# Reshaping a nanobody's interface with a calcineurin-like phosphoesterase

The starting design is a nanobody that sits mainly on the surface loops of its target, a calcineurin-like phosphoesterase from the Terrabacteria group. All structures and outcomes here are model predictions, not experimental results.

Target: MRVLFIGDVFGTLGQKALAKYLPKLKEEYKPNLIFLNGENIDKGFGISEKIYKDLMKQGISVVTMGNHTFRNKQLFEFIEGSNIIRPANYDESVPGNGYKTIKFNDEEVTVINLMGRVFMGDPLDNPFKIVDQILEHITSEHIFVDFHAEATSEKIALAHYLDGRVTAVVGTHTHVPTADAMTFPNGTMYITDIGMTGAKYGILGADVETQVNKFITGLRGRVVEEKEGPLQFNAVFIDTVTNKIKSINIYE

Starting nanobody: EVQLVESGGGVVQPGGSLRLSCAASGFDFDDYFMSWVRQAPGKGPEWVSWIMQLGPGKFYADSVKGRFTISRDNSKNTLYLQMNSLRPEDTALYYCARDDDDYDYYSFDYSSQGTLVTVSS

Backbone model:
């Protein structure tokens, strides 16, 4: 099967980039399923129901999340029954599911969302233990993991741990795409970070002046999305027949 | 002006209980995750527990799981920590904190000054 996995879609410019490039990529790559990390899509923090419904109209199959999942309280009202999953290593008391199994033709496909713990804010359960528990309960032919994490060593370690047990491990969160798309020795496809979709010249999606001033002064403030300028679009294309992963990096 | 004011600390014997409170003002309390953090003498800070904005999702450090209960009352803008079966190693300065809006850094933007909990016989 052919999968397109879109990296952290950030704010208004991320939504514009998605609308501009996704139709072209659908025509070029003809993906059977499209996954997207949506944790930054609403002005940099979380997702609204309106944005979620728009993603469904664009043909997104599963929305993965991350450390900003519940910044928009509206999500508590609609996450149940949706195609949004949130990090599986949150406690069971947290709304929503950490994985989702969908059907494509006669095949079952599972998408798992996990969050890293090294240099991440909110403490969570061990993703290595949680993923083992999930894998005990699923029999899908294809298993995709969005590992939303900061530390590259933690990302690479999880990919080795899952090598031969899942179809692909893709990293998200850092917003900077890595040049290491590869297939591991036992067949698992991997990239350390897909990268973000949104502002080309922002600071990881955020307004340049605000972020530069924050580093100069050391004073913290609210993150403001970059509102204008050229776009970037970062994704991976995964082909389970050829067992290859390819980076898609578009810069205007 | 954001303010977080904690109360309920004190001296207690091993096996005892305490309830900490944190009163919040100057912001929309139910828009934020809230946390309890502790710092034992000579050690770095430890993230004890957090609770989501509306209260369904919670986290506990392994060292306190099953003994401590975090809760919030959004109508009173108050965060709580019920500490049961206290041990000498729970002795620390306890403070409440609001989650930072900065996506680049995983830190608290505001915290209380702290209340001392001493567990000793």
């Amino acid at each position: 099967m052919r999968v397109l996995f879109i990296g952290d879609v950030f704010g208004t410019l991320g939504q514009k980039a998605l609308a501009k490039y996704l139709p072209k990529l659908k025509e070029e790559y003809k993906p059977n399923l499209i996954f997207l990390n949506g944790e930054n899509i609403d002005k940099g923090f979380g997702i609204s129901e309106k944005i979620y419904k728009d993603l469904m109209k664009q043909g997104i199959s599963v929305v993965t999340m991350g450390n900003h999942t519940f910044r928009n309280k509206q999500l508590f009202e609609f996450i149940e029954g949706s195609n949004i999953i949130r990090p599986a290593n949150y406690d069971e008391s947290v709304p929503g599911n950490g994985y989702k199994t969908i059907k494509f033709n006669d095949e079952e496909v599972t998408v798992i969302n996990l969050m890293g713990r090294v240099f991440m804010g909110d403490p969570l359960d061990n993703p290595f233990k949680i993923v083992d528990q999930i894998l005990e309960h699923i029999t899908s032919e294809h298993i995709f993991v969005d590992f939303h994490a900061e530390a590259t060593s933690e990302k690479i370690a999880l990919a080795h741990y899952l090598d031969g047990r899942v179809t692909a491990v893709v990293g998200t969160h850092t917003h900077v795409p890595t040049a290491d798309a590869m297939t591991f020795p036992n067949g698992t496809m991997y990239i350390t970070d897909i990268g973000m979709t949104g502002a080309k010249y922002g600071i990881l999606g955020a307004d340049v002046e605000t972020q530069v001033n924050k580093f100069i002064t050391g004073l913290r403030g609210r993150v403001v999305e970059e509102k204008e300028g050229p776009l970037q679009f970062n994704a991976v294309f995964i082909d389970t027949v050829t067992n290859k992963i390819k980076s898609i990096n578009i810069y205007e | 002006e954001v303010q977080l004011v904690e109360s309920g600390g004190g001296v207690v014997q091993p096996g005892g209980s305490l309830r900490l409170s944190c009163a919040a003002s100057g912001f929309d309390f139910d828009d934020y995750f809230m946390s309890w953090v502790r710092q034992a003498p000579g050690k770095g800070p430890e993230w004890v527990s957090w609770i989501m904005q509306l209260g369904p999702g919670k986290f506990y450090a392994d060292s306190v799981k099953g003994r401590f209960t975090i809760s919030r009352d959004n109508s009173k803008n108050t965060l709580y920590l019920q500490m049961n079966s206290l041990r000498p190693e729970d002795t620390a300065l306890y403070y409440c904190a609001r989650d930072d809006d900065d996506y680049d850094y995983y830190s608290f933007d505001y915290s209380s000054q702290g209340t001392l909990v001493t567990v000793s016989s």

Numbering is sequential along each chain, not by an antibody scheme. The binder's Asp30 and Asp31 pair with target Lys73, while its Phe33, Met52 and Leu54 cover a patch around target Phe70 and Phe76. Binder Trp47, Trp50 and Phe59 gather around target Pro123, and the acidic third binding loop meets target Arg71, Lys214 and Arg222.

Each variant is built on and compared with the reference, the best design so far. All replacements are in the binder.

## 1. Trp50→Arg + Gly57→Thr

Trp50→Arg + Gly57→Thr leaves predicted affinity diminished versus the reference. Trp50 rests on target Tyr90 and Pro123, hydrogen-bonding to the latter's backbone, while Gly57 grazes target Ser93 and Val94. The variant cannot be placed reliably, so unwelcome charge or crowding is only a possible explanation.

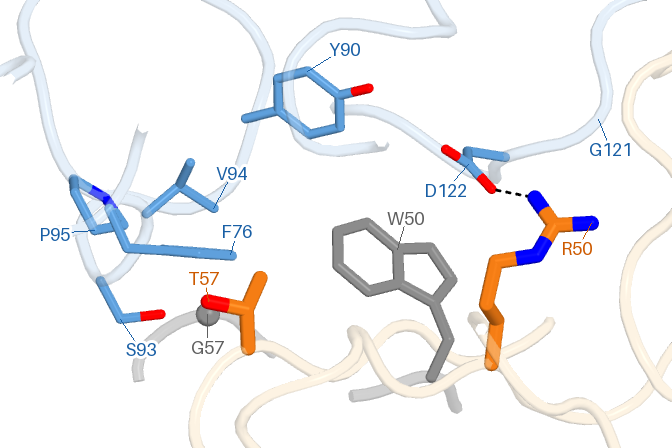
Trp50→Arg + Gly57→Thr, with old side chains in gray, new ones in orange and target residues, including Tyr90, Ser93 and Val94, in blue. Only one of the repeated predictions is pictured each time, with dashes for its possible hydrogen bonds; some don't hold up in repeat predictions, and the text doesn't count them.

## 2. Asp100→Gly + Asp102→Lys

This variant carries Asp100→Gly + Asp102→Lys; computed affinity roughly matches the reference, which stays. Asp100 has little contact to lose. Position 102 trades a salt bridge with target Lys214 for packing against target Arg71, suggesting that the bridge is dispensable.

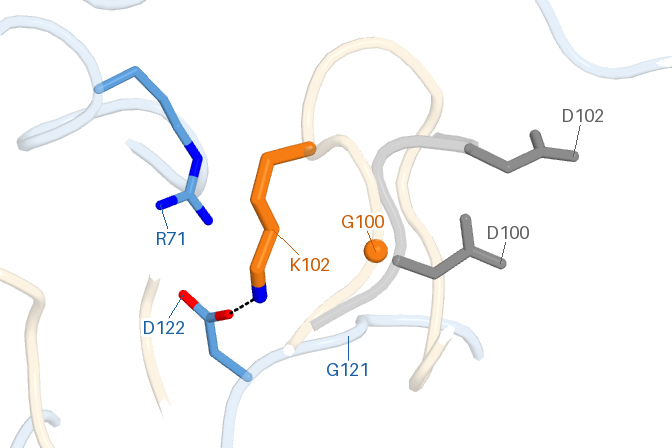
Asp100→Gly + Asp102→Lys near target Arg71, Gly121 and Asp122, with the old binder laid onto the new pose.

## 3. Asp30→Lys + Leu54→Met

The binder is modified through Asp30→Lys + Leu54→Met, and its predicted affinity falls. No dependable pose emerges. Lysine may repel target Lys73, which Asp30 attracts, and methionine may fit target Lys73 and Phe76 less neatly than leucine does.

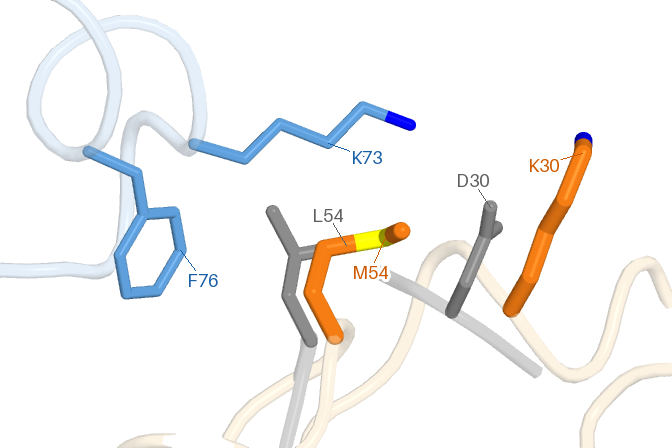
Asp30→Lys + Leu54→Met beside target Lys73 and Phe76.

## 4. Asp30→Gln + Met52→Ile

With Asp30→Gln + Met52→Ile in place, predicted binding is worse than the reference's. Glutamine removes a charge facing target Lys73, and branched isoleucine may not follow methionine's path among target Phe70, Phe76 and Val94. Without a trustworthy pose, both remain inferences.

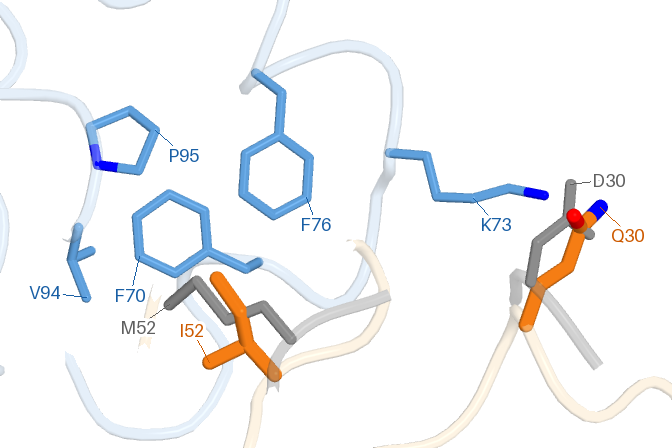
Asp30→Gln + Met52→Ile with target Phe70, Lys73, Phe76 and Val94.

## 5. Asp31→Leu + Tyr106→Phe

Asp31→Leu + Tyr106→Phe, set against the reference, is predicted to bind worse. Leucine cannot keep the salt bridge to target Lys73, and phenylalanine lacks the hydroxyl of Tyr106, which hydrogen-bonds to target Asn67. The new pose is uncertain, and either loss could matter.

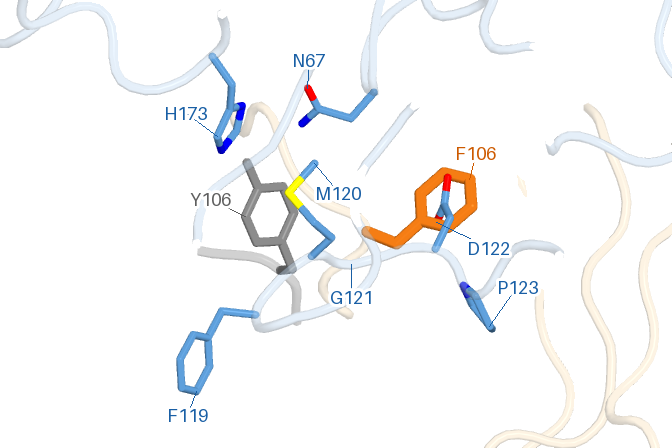
Tyr106→Phe near target Asn67 and Gly121, with the variant laid onto the earlier design's pose.

## 6. Phe59→Leu + Tyr103→Phe

Phe59→Leu + Tyr103→Phe leaves modelled affinity below the reference's. Phe59 lies against target Pro123 and Leu124, and Tyr103 against target Phe45, His68 and Val223. Losing a ring or a hydroxyl might loosen the fit, but there is no reliable pose to confirm this.

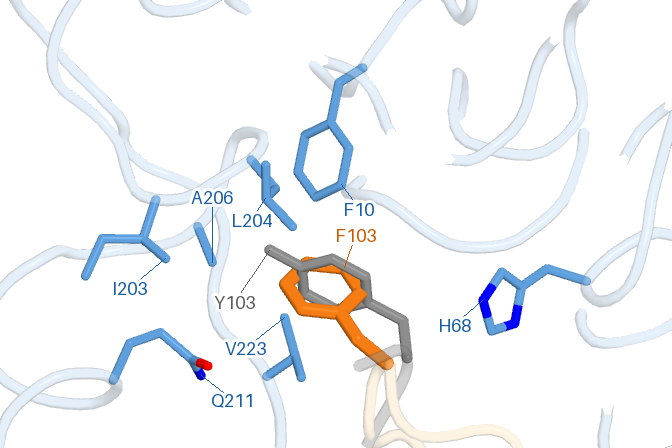
Tyr103→Phe among target Phe10, His68, Ala206 and Val223.

## 7. Asp30→His + Asp31→Tyr

This variant carries Asp30→His + Asp31→Tyr; predicted affinity decreases sharply relative to the reference. Both acids that pair with target Lys73 are gone. Although the variant's placement is unresolved, this suggests that the lysine needs a negative partner.

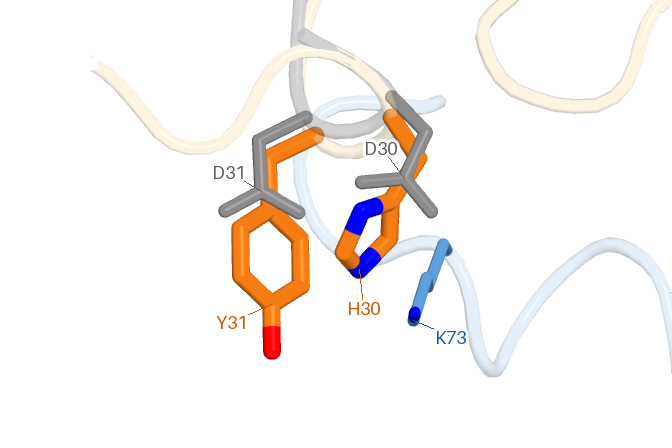
Asp30→His + Asp31→Tyr beside target Lys73.

## 8. Phe33→Arg + Asp101→Tyr

The binder is modified through Phe33→Arg + Asp101→Tyr, and its predicted affinity rises greatly. Position 33 exchanges packing against target Phe70 for a salt bridge with target Asp122, an acid that starts out close to the binder's like-charged Asp99. Position 101 gives up salt bridges to target Arg71 and Arg222 and instead lies against Arg71.

Better charge matching plausibly helps, though the pose also shifts and neither replacement is tested alone. This variant becomes the reference.

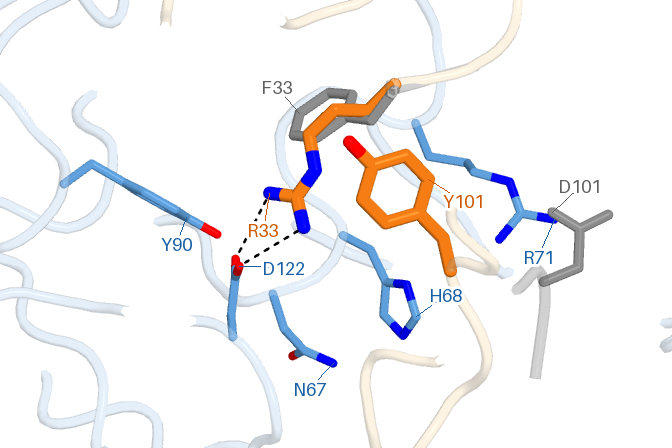
Phe33→Arg + Asp101→Tyr near target His68, Arg71 and Asp122, with the old binder laid onto the new pose.

## 9. Lys58→His + Tyr103→Gln

With Lys58→His + Tyr103→Gln in place, the binder is predicted to engage the target better than the reference does. His58 keeps a backbone hydrogen bond to target Ser93 and adds side-chain bonding and packing there. Position 103 leaves a largely hydrophobic patch to hydrogen-bond with target Lys214 and the backbone of target Gly221. Either set of polar contacts could explain the gain, and both replacements carry forward.

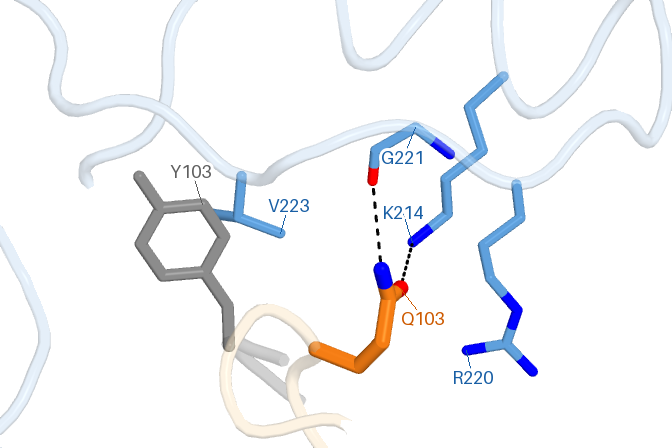
Tyr103→Gln near target Lys214 and Gly221, with the old binder laid onto the new pose.

## 10. Trp50→Met + Tyr106→Phe

Trp50→Met + Tyr106→Phe, set against the reference, is computed to bind better. Met50 keeps only the contact with target Pro123, but binder Met52 and Phe59 now reach target Tyr90, perhaps using space freed by tryptophan. Phe106 loses the bond to target Asn67, gains a backbone hydrogen bond with target Met120 and lies along target Gly121 through Pro123.

Both carry forward. Tyr106→Phe also appears in the weaker variant 5, so its partner replacement or surroundings probably matter.

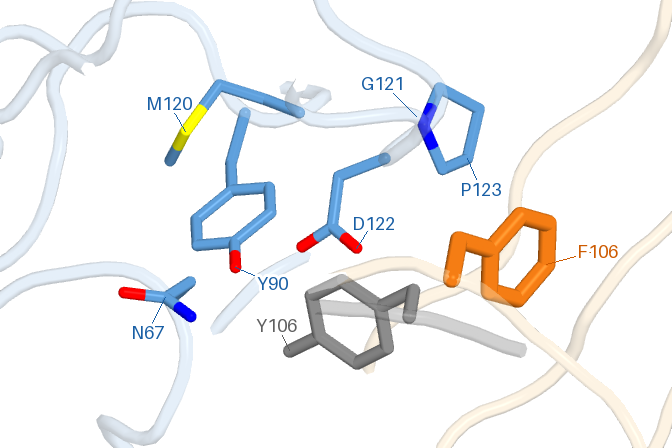
Tyr106→Phe beside target Met120, Gly121, Asp122 and Pro123.

## 11. Arg33→Trp + Phe59→Met

Arg33→Trp + Phe59→Met leaves predicted affinity far below the reference's. Tryptophan only brushes the target, the salt bridge to target Asp122 disappears, and binder Tyr101 loses hydrogen bonds to target His68 and Phe70. Met59 preserves much of phenylalanine's packing, making position 33 the likelier cause.

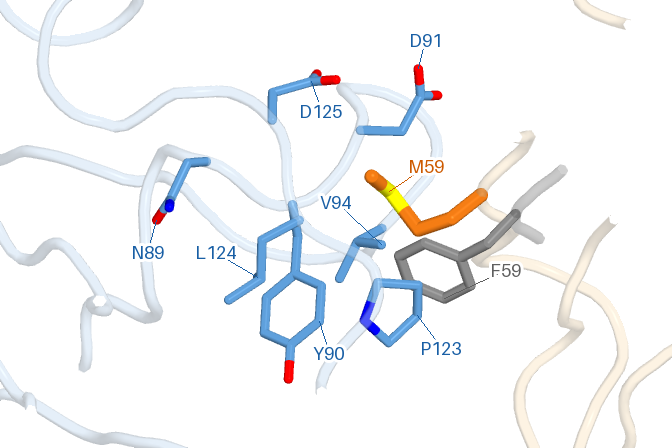
Phe59→Met among target Tyr90, Asp91, Pro123 and Leu124.

## 12. Asp31→Asn + Tyr105→Asp

This variant carries Asp31→Asn + Tyr105→Asp; expected affinity is about level with the reference. Asn31 holds target Lys73 by a hydrogen bond instead of a salt bridge. Position 105, previously peripheral, pairs with target Arg220, while binder Phe106 loses its backbone bond. Gains and losses may cancel, and neither replacement is kept.

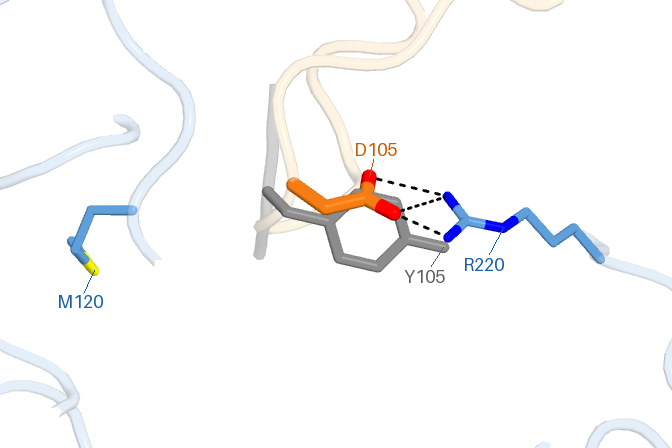
Tyr105→Asp beside target Met120 and Arg220.

## 13. Gly57→Asn + Ser107→Met

The binder is modified through Gly57→Asn + Ser107→Met, and its modelled affinity falls steeply. Asn57 touches more of the target and still bonds to target Ser93, but loses glycine's backbone-to-backbone pairing. Met107 replaces a hydrogen bond to target Arg220 with packing. Binder Met52, Pro56 and His58 also lose contacts, suggesting that added bulk disturbs the fit.

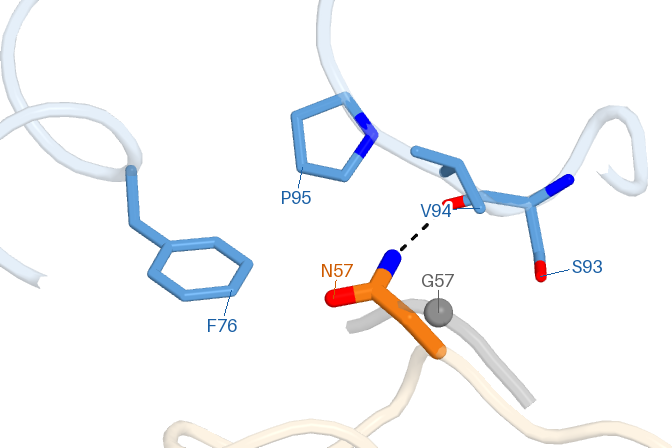
Gly57→Asn against target Ser93, Val94 and Pro95.

## 14. His58→Lys + Tyr105→Asp

With His58→Lys + Tyr105→Asp in place, predicted binding is about as good as that of the reference, which stays. Lys58 retains the backbone bond to target Ser93 but not the packing. Asp105 again pairs with target Arg220, while binder Asp100 loses that pairing and binder Phe106 its backbone bond. The new bridge appears to substitute for an existing one.

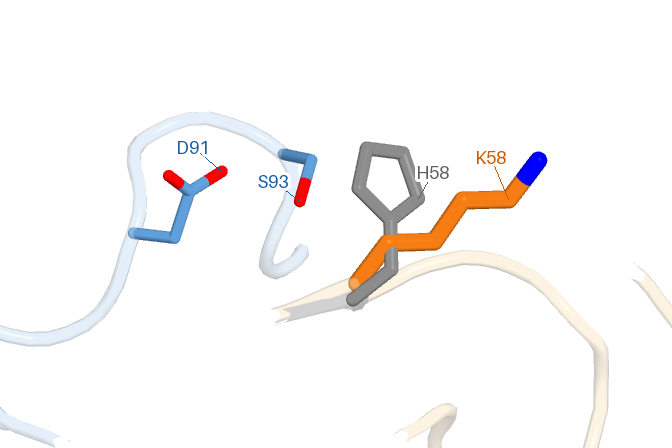
His58→Lys near target Asp91 and Ser93.

## 15. Arg33→Ile + Phe106→Tyr

Arg33→Ile + Phe106→Tyr, set against the reference, is predicted to bind far worse. Ile33 cannot pair with target Asp122 and finds no lasting contact, while Tyr106 retains only target Gly121. As in variant 11, binder Tyr101 loses its hydrogen bonds, suggesting that Arg33 helps hold it in position.

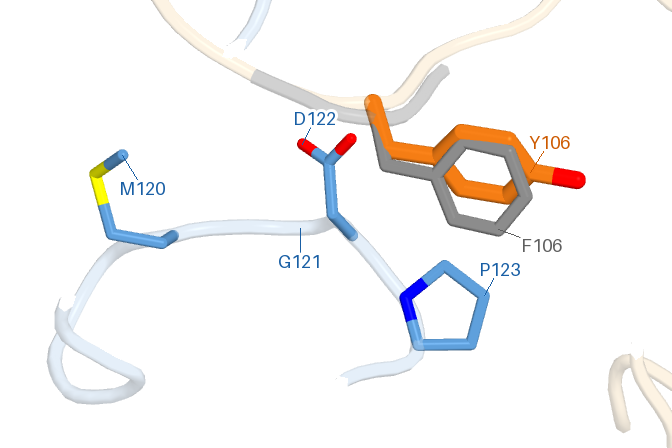
Phe106→Tyr beside target Met120, Gly121, Asp122 and Pro123.

## What the predictions favor

The best design is variant 10, with a confidently modelled interface and far better predicted binding than the start. It combines Phe33→Arg + Trp50→Met + Lys58→His + Asp101→Tyr + Tyr103→Gln + Tyr106→Phe.

Final nanobody: EVQLVESGGGVVQPGGSLRLSCAASGFDFDDYRMSWVRQAPGKGPEWVSMIMQLGPGHFYADSVKGRFTISRDNSKNTLYLQMNSLRPEDTALYYCARDDYDQDYFSFDYSSQGTLVTVSS

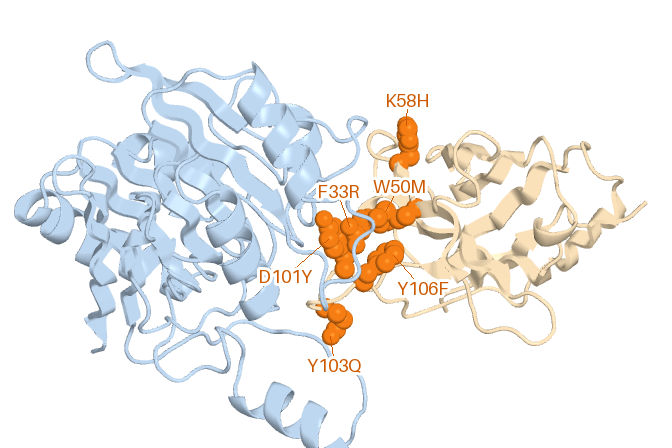
The final complex, with the target pale blue, the binder pale orange and side chains that differ from the start as orange spheres.

The predictions favor matched charges: arginine at binder position 33 facing target Asp122, and acids at 30 and 31 facing target Lys73, though asparagine appears tolerable at 31. They also favor hydrophobic packing from binder Met50, Met52, Leu54, Phe59 and Phe106, with Tyr101 lying against target His68, Phe70 and Arg71. The binder's polar His58 and Gln103 are favored together, though lysine seems acceptable at 58.

Because replacements come in pairs, individual preferences remain inferences. The combinations most clearly disfavored are those that remove binder Arg33, strip both acids from positions 30 and 31, or enlarge the small Gly57 and Ser107 together.